Designing a minibinder against acetylglutamate kinase

The target is acetylglutamate kinase from Bacillales, possibly a single domain of it: MNRLLWMEHVNWTRMTIISIVFGLPDLQFVQERLLRNATDMGNFLRPFYGDKIADRYTVLITEHLLLAAELVTAAVMGDAEKAAEAEKQWYRNADDIAEFLSGINPYLGKEEVRKMFYTHLALTKLEAVYMIQKDFKAGIEVFDKIEAQALEMSDMIVFAIIRQFYYLF

The starting minibinder is: MTPKEKRERFRRSMARMMQVYKENGGYLSYEEARAVAISEGYRDEKEIAFAIAFFNLVVEVLQ

Structure prediction before any mutation:
């Protein structure tokens, strides 16, 4: 379940990047579908942590996705100042997510989560850069790494939840 | 119900959910999982949702 959500996360992000970079008329709907991923990820947490925590995760992931779109849009428009500010906020959001996840589960180390999200951000930016440069072969090679890393992020969270509630056995 | 009794109920439910999952060829619907939990003495919907969500985590890591 969580592996599927993380695969949907990175795949719909790629579709959004494509629609932004090439000015496709489907952008509104692709973005809308991507934002549902934030709701789905919050709902994954809900049985374990309740509504308040699940809804906060949705807020944090929604911000993450909107900042990614803002960064790519600014980069396509050649607005270096907007791109730099969006990227700064994107990493601040990643810090917030690391703080959040480590706060709800003692088996999610804050620094470990931060490093995983920083890697995710860096790889996603590189994918967008290759798309803008029309280096499609390099972009696809990066996307293979993005998918592999997304599954690692999913597993880190799933194993941590199992550990936290293992006393039920 | 004591903490020990809750753990035993949970363990029985996980085992039976796994049995049905294997009998179905690697599949367990929410309705089937819920029926197992109820048959093992679960009554609270949040406890049932937790048990089912936890089972789904277990099978995810086995893949």

Every complex described here is a computed model, and every outcome is a prediction rather than a measurement.

What does L62Q, near the end of the binder's third helix, do to the starting design? The replacement is predicted to be neutral. Neither leucine nor glutamine makes lasting contact with the target, which probably explains the tolerance, although binder E60 stops packing against target R3. The starting design remains the incumbent, the best design so far.

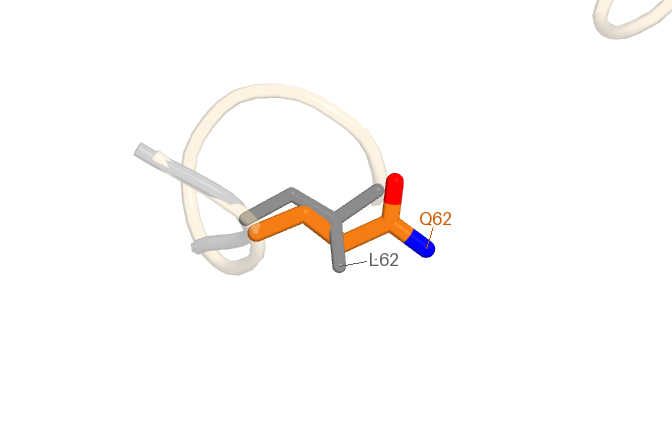
L62Q, with the old side chain gray and the new one orange; target residues, blue in close-ups, are too distant to appear here. Throughout, dashed lines are the polar contacts of just the one model drawn; the description keeps to bonds found in a majority of the models.

How does F50W, a larger aromatic in the third helix, fare? Predicted affinity decreases sharply. Binder F50 lies against target F48, F165 and L168, whereas the tryptophan mutant cannot be placed reliably on the target. The double ring may be the wrong shape for this hydrophobic patch.

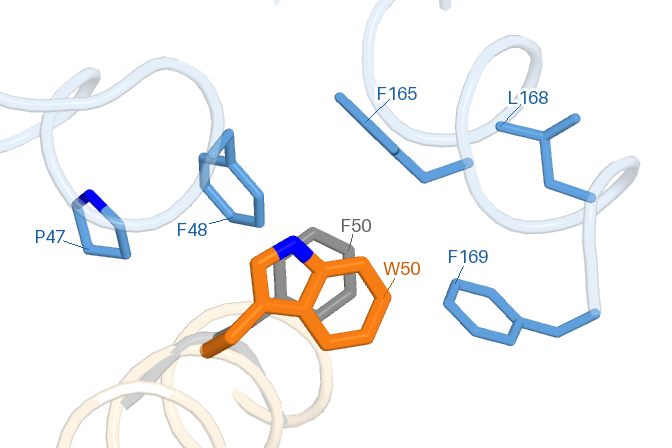
F50W beside target P47, F48, F165, L168 and F169.

What if E60L removes a charge farther along that helix? This is expected to reduce affinity. The glutamate hydrogen-bonds to the backbone of target M1, N2 and R3 and rests against all three, while leucine only grazes target V158. A hydrocarbon side chain cannot accept hydrogen bonds, a likely reason for the loss.

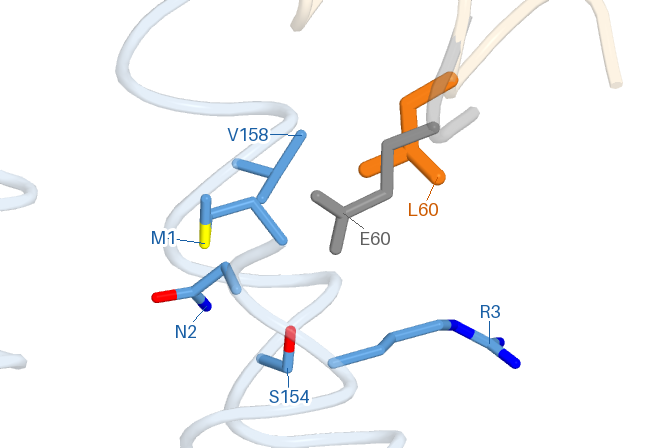
E60L with target M1, N2, R3, S154 and V158.

Does A37L/V61A, enlarging a side chain in the second helix and shrinking one in the third, make a difference? Predicted affinity hardly moves, and the incumbent stays. Binder position 37 has no persistent target contact with either residue. Binder V61 packs against target F159 and I162, and alanine merely brushes these and V158. That packing seems dispensable, unless the two replacements offset each other.

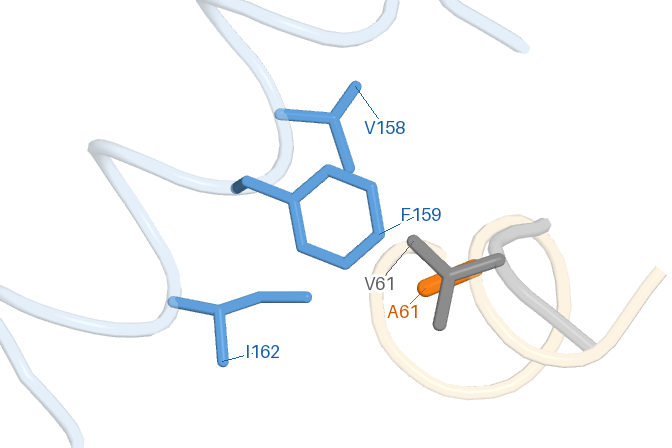
V61A near target V158, F159 and I162.

What comes of R7L/F50L, which puts leucine in the first and third helices? By the model, this mutant is far less likely to bind. In the incumbent, R7 leans on target L168, and F50 meets that residue along with target F48 and F165. No dependable complex emerges for the mutant, and the blame cannot be divided between the replacements.

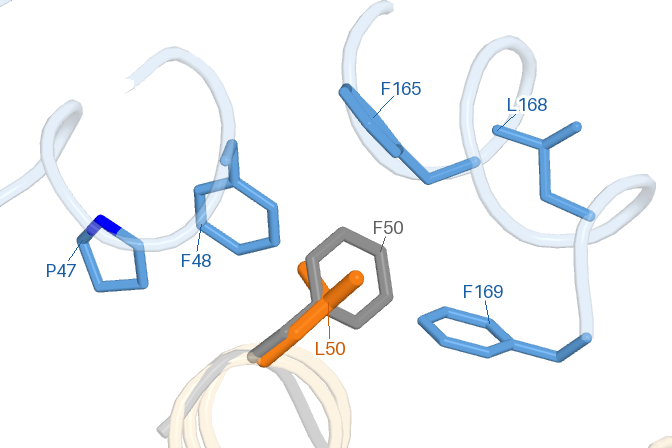
F50L among target P47, F48, F165, L168 and F169.

How does the third helix take A53L/E60P? The pair is predicted to be strongly deleterious, leaving the binding geometry uncertain. Binder A53 sits against target P47 and F48, where leucine might be crowded. Proline gives up the glutamate's hydrogen bonds to the target's first residues and tends to disrupt helices. Either replacement could be responsible.

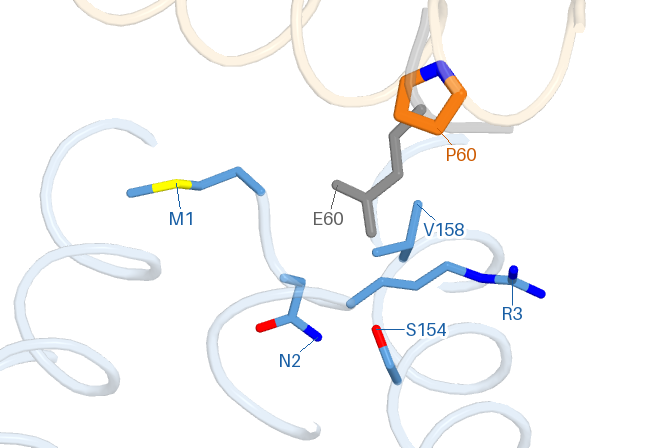
E60P, overlaid on the incumbent's pose, with target M1, N2, R3, S154 and V158.

What about R11K/L57A, in the first and third helices? Together they are predicted to be neutral, and neither is kept. Lysine, long and positive like arginine, preserves both the packing against target F169 and the hydrogen bond to its backbone. Binder L57 reaches target F44, F48, V158, I161 and I162, while alanine retains only I162. Binder V61 gains contact with target V158, which may compensate, but the contacts do not fully explain so mild a result.

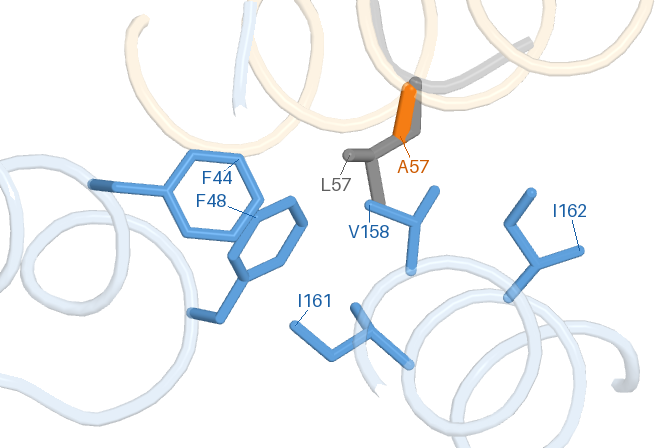
L57A facing target F44, F48, V158, I161 and I162.

Does it matter if F10I takes a ring out of the first helix? Predicted affinity is about the same, so the incumbent stands. Phenylalanine touches target L168 and F169, and isoleucine keeps only F169. A smaller hydrophobic side chain appears sufficient here.

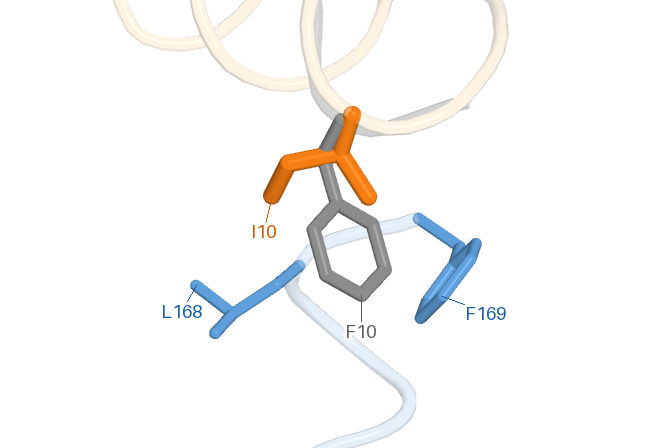
F10I next to target L168 and F169.

What happens with F50M, which offers a flexible, nonpolar side chain? It is expected to reduce affinity greatly. The phenylalanine's contacts with target F48, F165 and L168 give way to a complex with no trustworthy arrangement. Hydrophobicity alone does not seem to satisfy this site.

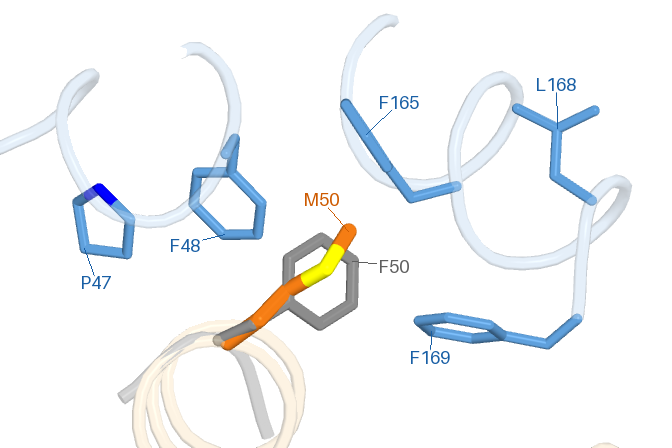
F50M with target P47, F48, F165, L168 and F169.

And F50Q, a polar replacement at the same position? Predicted affinity again decreases steeply, and the mutant finds no convincing placement. An amide is a poor partner for target F48, F165 and L168. Taken with tryptophan and methionine, this suggests that the site favors the particular size and flat shape of a phenyl ring.

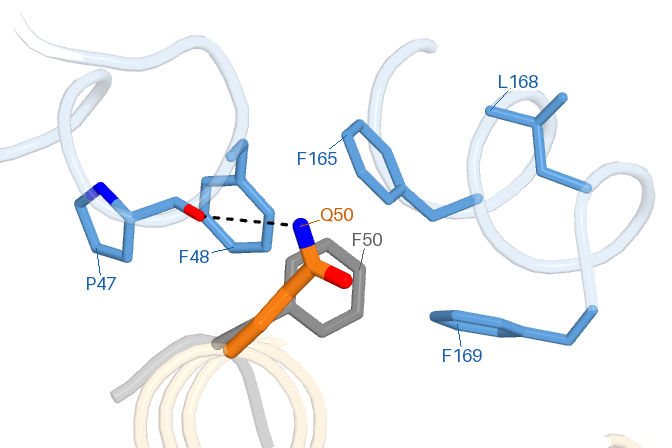
F50Q set against target P47, F48, F165, L168 and F169.

How does R11F, an aromatic in the first helix, compare with the incumbent? It is predicted to be deleterious. Arginine lies along target F169 and hydrogen-bonds to its backbone, but phenylalanine holds no stable contact, and binder E60 also loses its packing against target N2. Since lysine keeps the arginine's interactions, the position probably calls for a long hydrogen-bond donor.

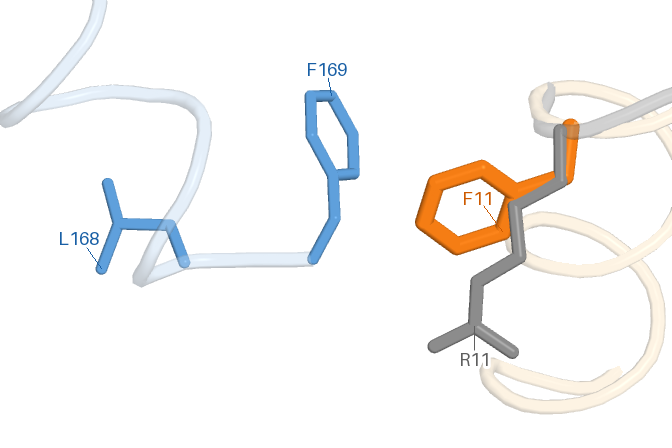
R11F near target L168 and F169.

What follows from L57N, a small amide in the third helix? The model makes this mutant much less likely to bind and cannot settle its position. Leucine occupies a hydrophobic patch formed by target F44, F48, V158, I161 and I162. Alanine is tolerated there alongside R11K, so burying a polar group is a likelier cause than lost bulk.

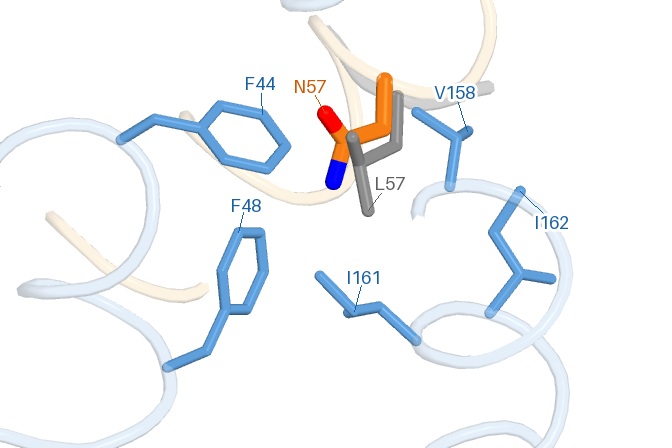
L57N, superimposed on the incumbent's pose, with target F44, F48, V158, I161 and I162.

What is the effect of M14F, an aromatic replacement in the first helix? Predicted affinity increases, and this mutant becomes the incumbent. Both methionine and phenylalanine contact target F169, so no new partner accounts for the gain. A rigid ring may simply fit the target's ring better than a flexible chain does.

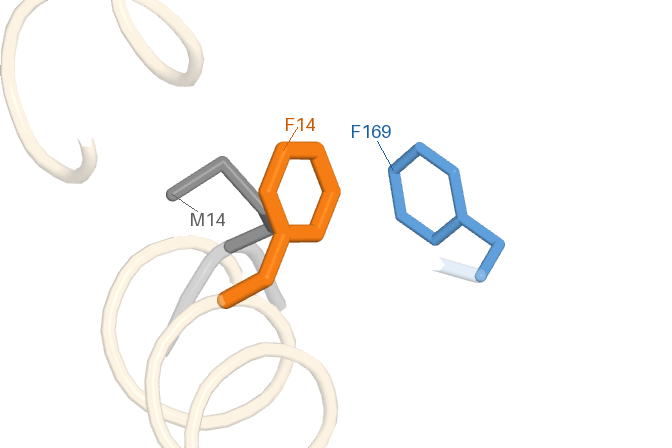
M14F alongside target F169.

With F14 carried forward, what does F54N do in the third helix? It is predicted to be highly deleterious. Binder F54 nestles among target F48, I162, F165 and F169, and with asparagine no reliable binding mode is found. A short polar side chain probably leaves these nonpolar surfaces poorly covered.

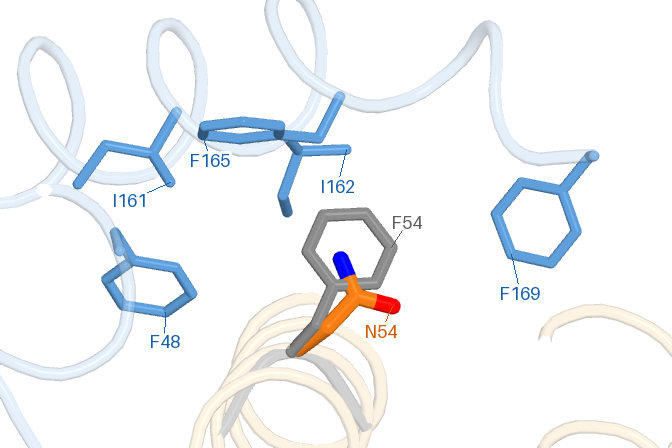
F54N, laid onto the incumbent's pose, with target F48, I161, I162, F165 and F169.

How does F50L/L57N behave in this incumbent? Predicted affinity decreases by a wide margin, with no well-defined complex. The original side chains share target F48 and between them cover much of the hydrophobic site. L57N is already damaging alone in the starting design, so this mutant says little about F50L itself.

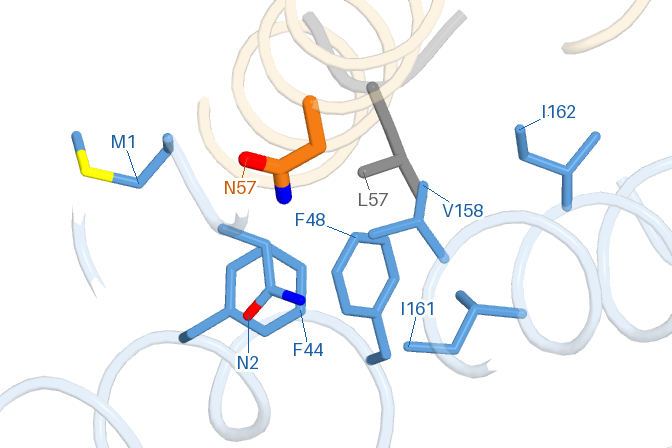
L57N amid target M1, N2, F44, F48, V158, I161 and I162.

What does F54L/L62Q, both in the third helix, bring? The pair is expected to enhance affinity, and both replacements join the incumbent. Binder L54 keeps target F48, F165 and F169 but loses I162, while binder V58 newly reaches target F169. Binder position 62 still has no lasting contact. Because L62Q alone is neutral in the starting design, F54L is the likelier source of the gain. Unlike asparagine, leucine stays hydrophobic, and its smaller size relative to phenylalanine may let the helix settle closer.

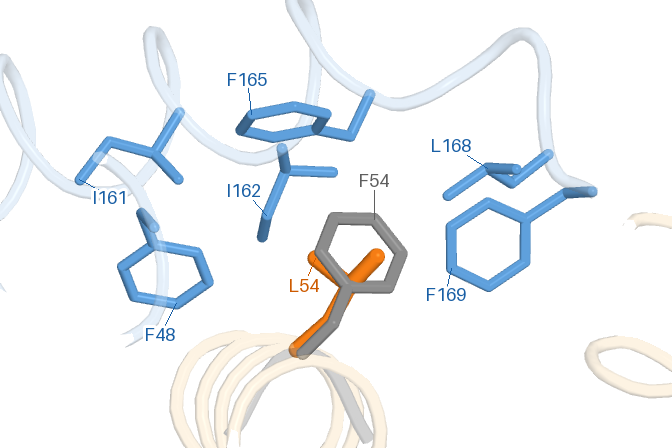
F54L surrounded by target F48, I161, I162, F165, L168 and F169.

The best design overall carries M14F/F54L/L62Q, with a confidently modelled interface and a large increase in predicted affinity over the start. Its sequence is: MTPKEKRERFRRSFARMMQVYKENGGYLSYEEARAVAISEGYRDEKEIAFAIALFNLVVEVQQ

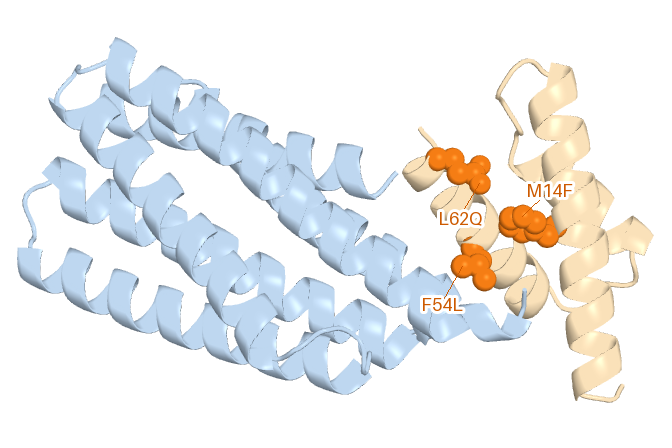
The whole final complex, with the target pale blue, the binder pale orange and the side chains from M14F/F54L/L62Q as orange spheres.

For this target, the predictions favor a binder whose third helix covers the hydrophobic surface around target F48, I162 and F165. On the binder, they favor phenylalanine at 50, leucine at 54 and a nonpolar residue at 57. Around target F169, they favor a first helix with phenylalanine at 14 and arginine or lysine at 11, while glutamate at binder position 60 supplies hydrogen bonding to the backbone at the start of the target chain. Binder positions 10, 37, 61 and 62 appear more forgiving. The models argue against tryptophan, methionine or glutamine at 50, asparagine at 54 or 57, nonpolar replacements for the hydrogen-bonding residues at 11 and 60, and the pairs R7L/F50L and A53L/E60P.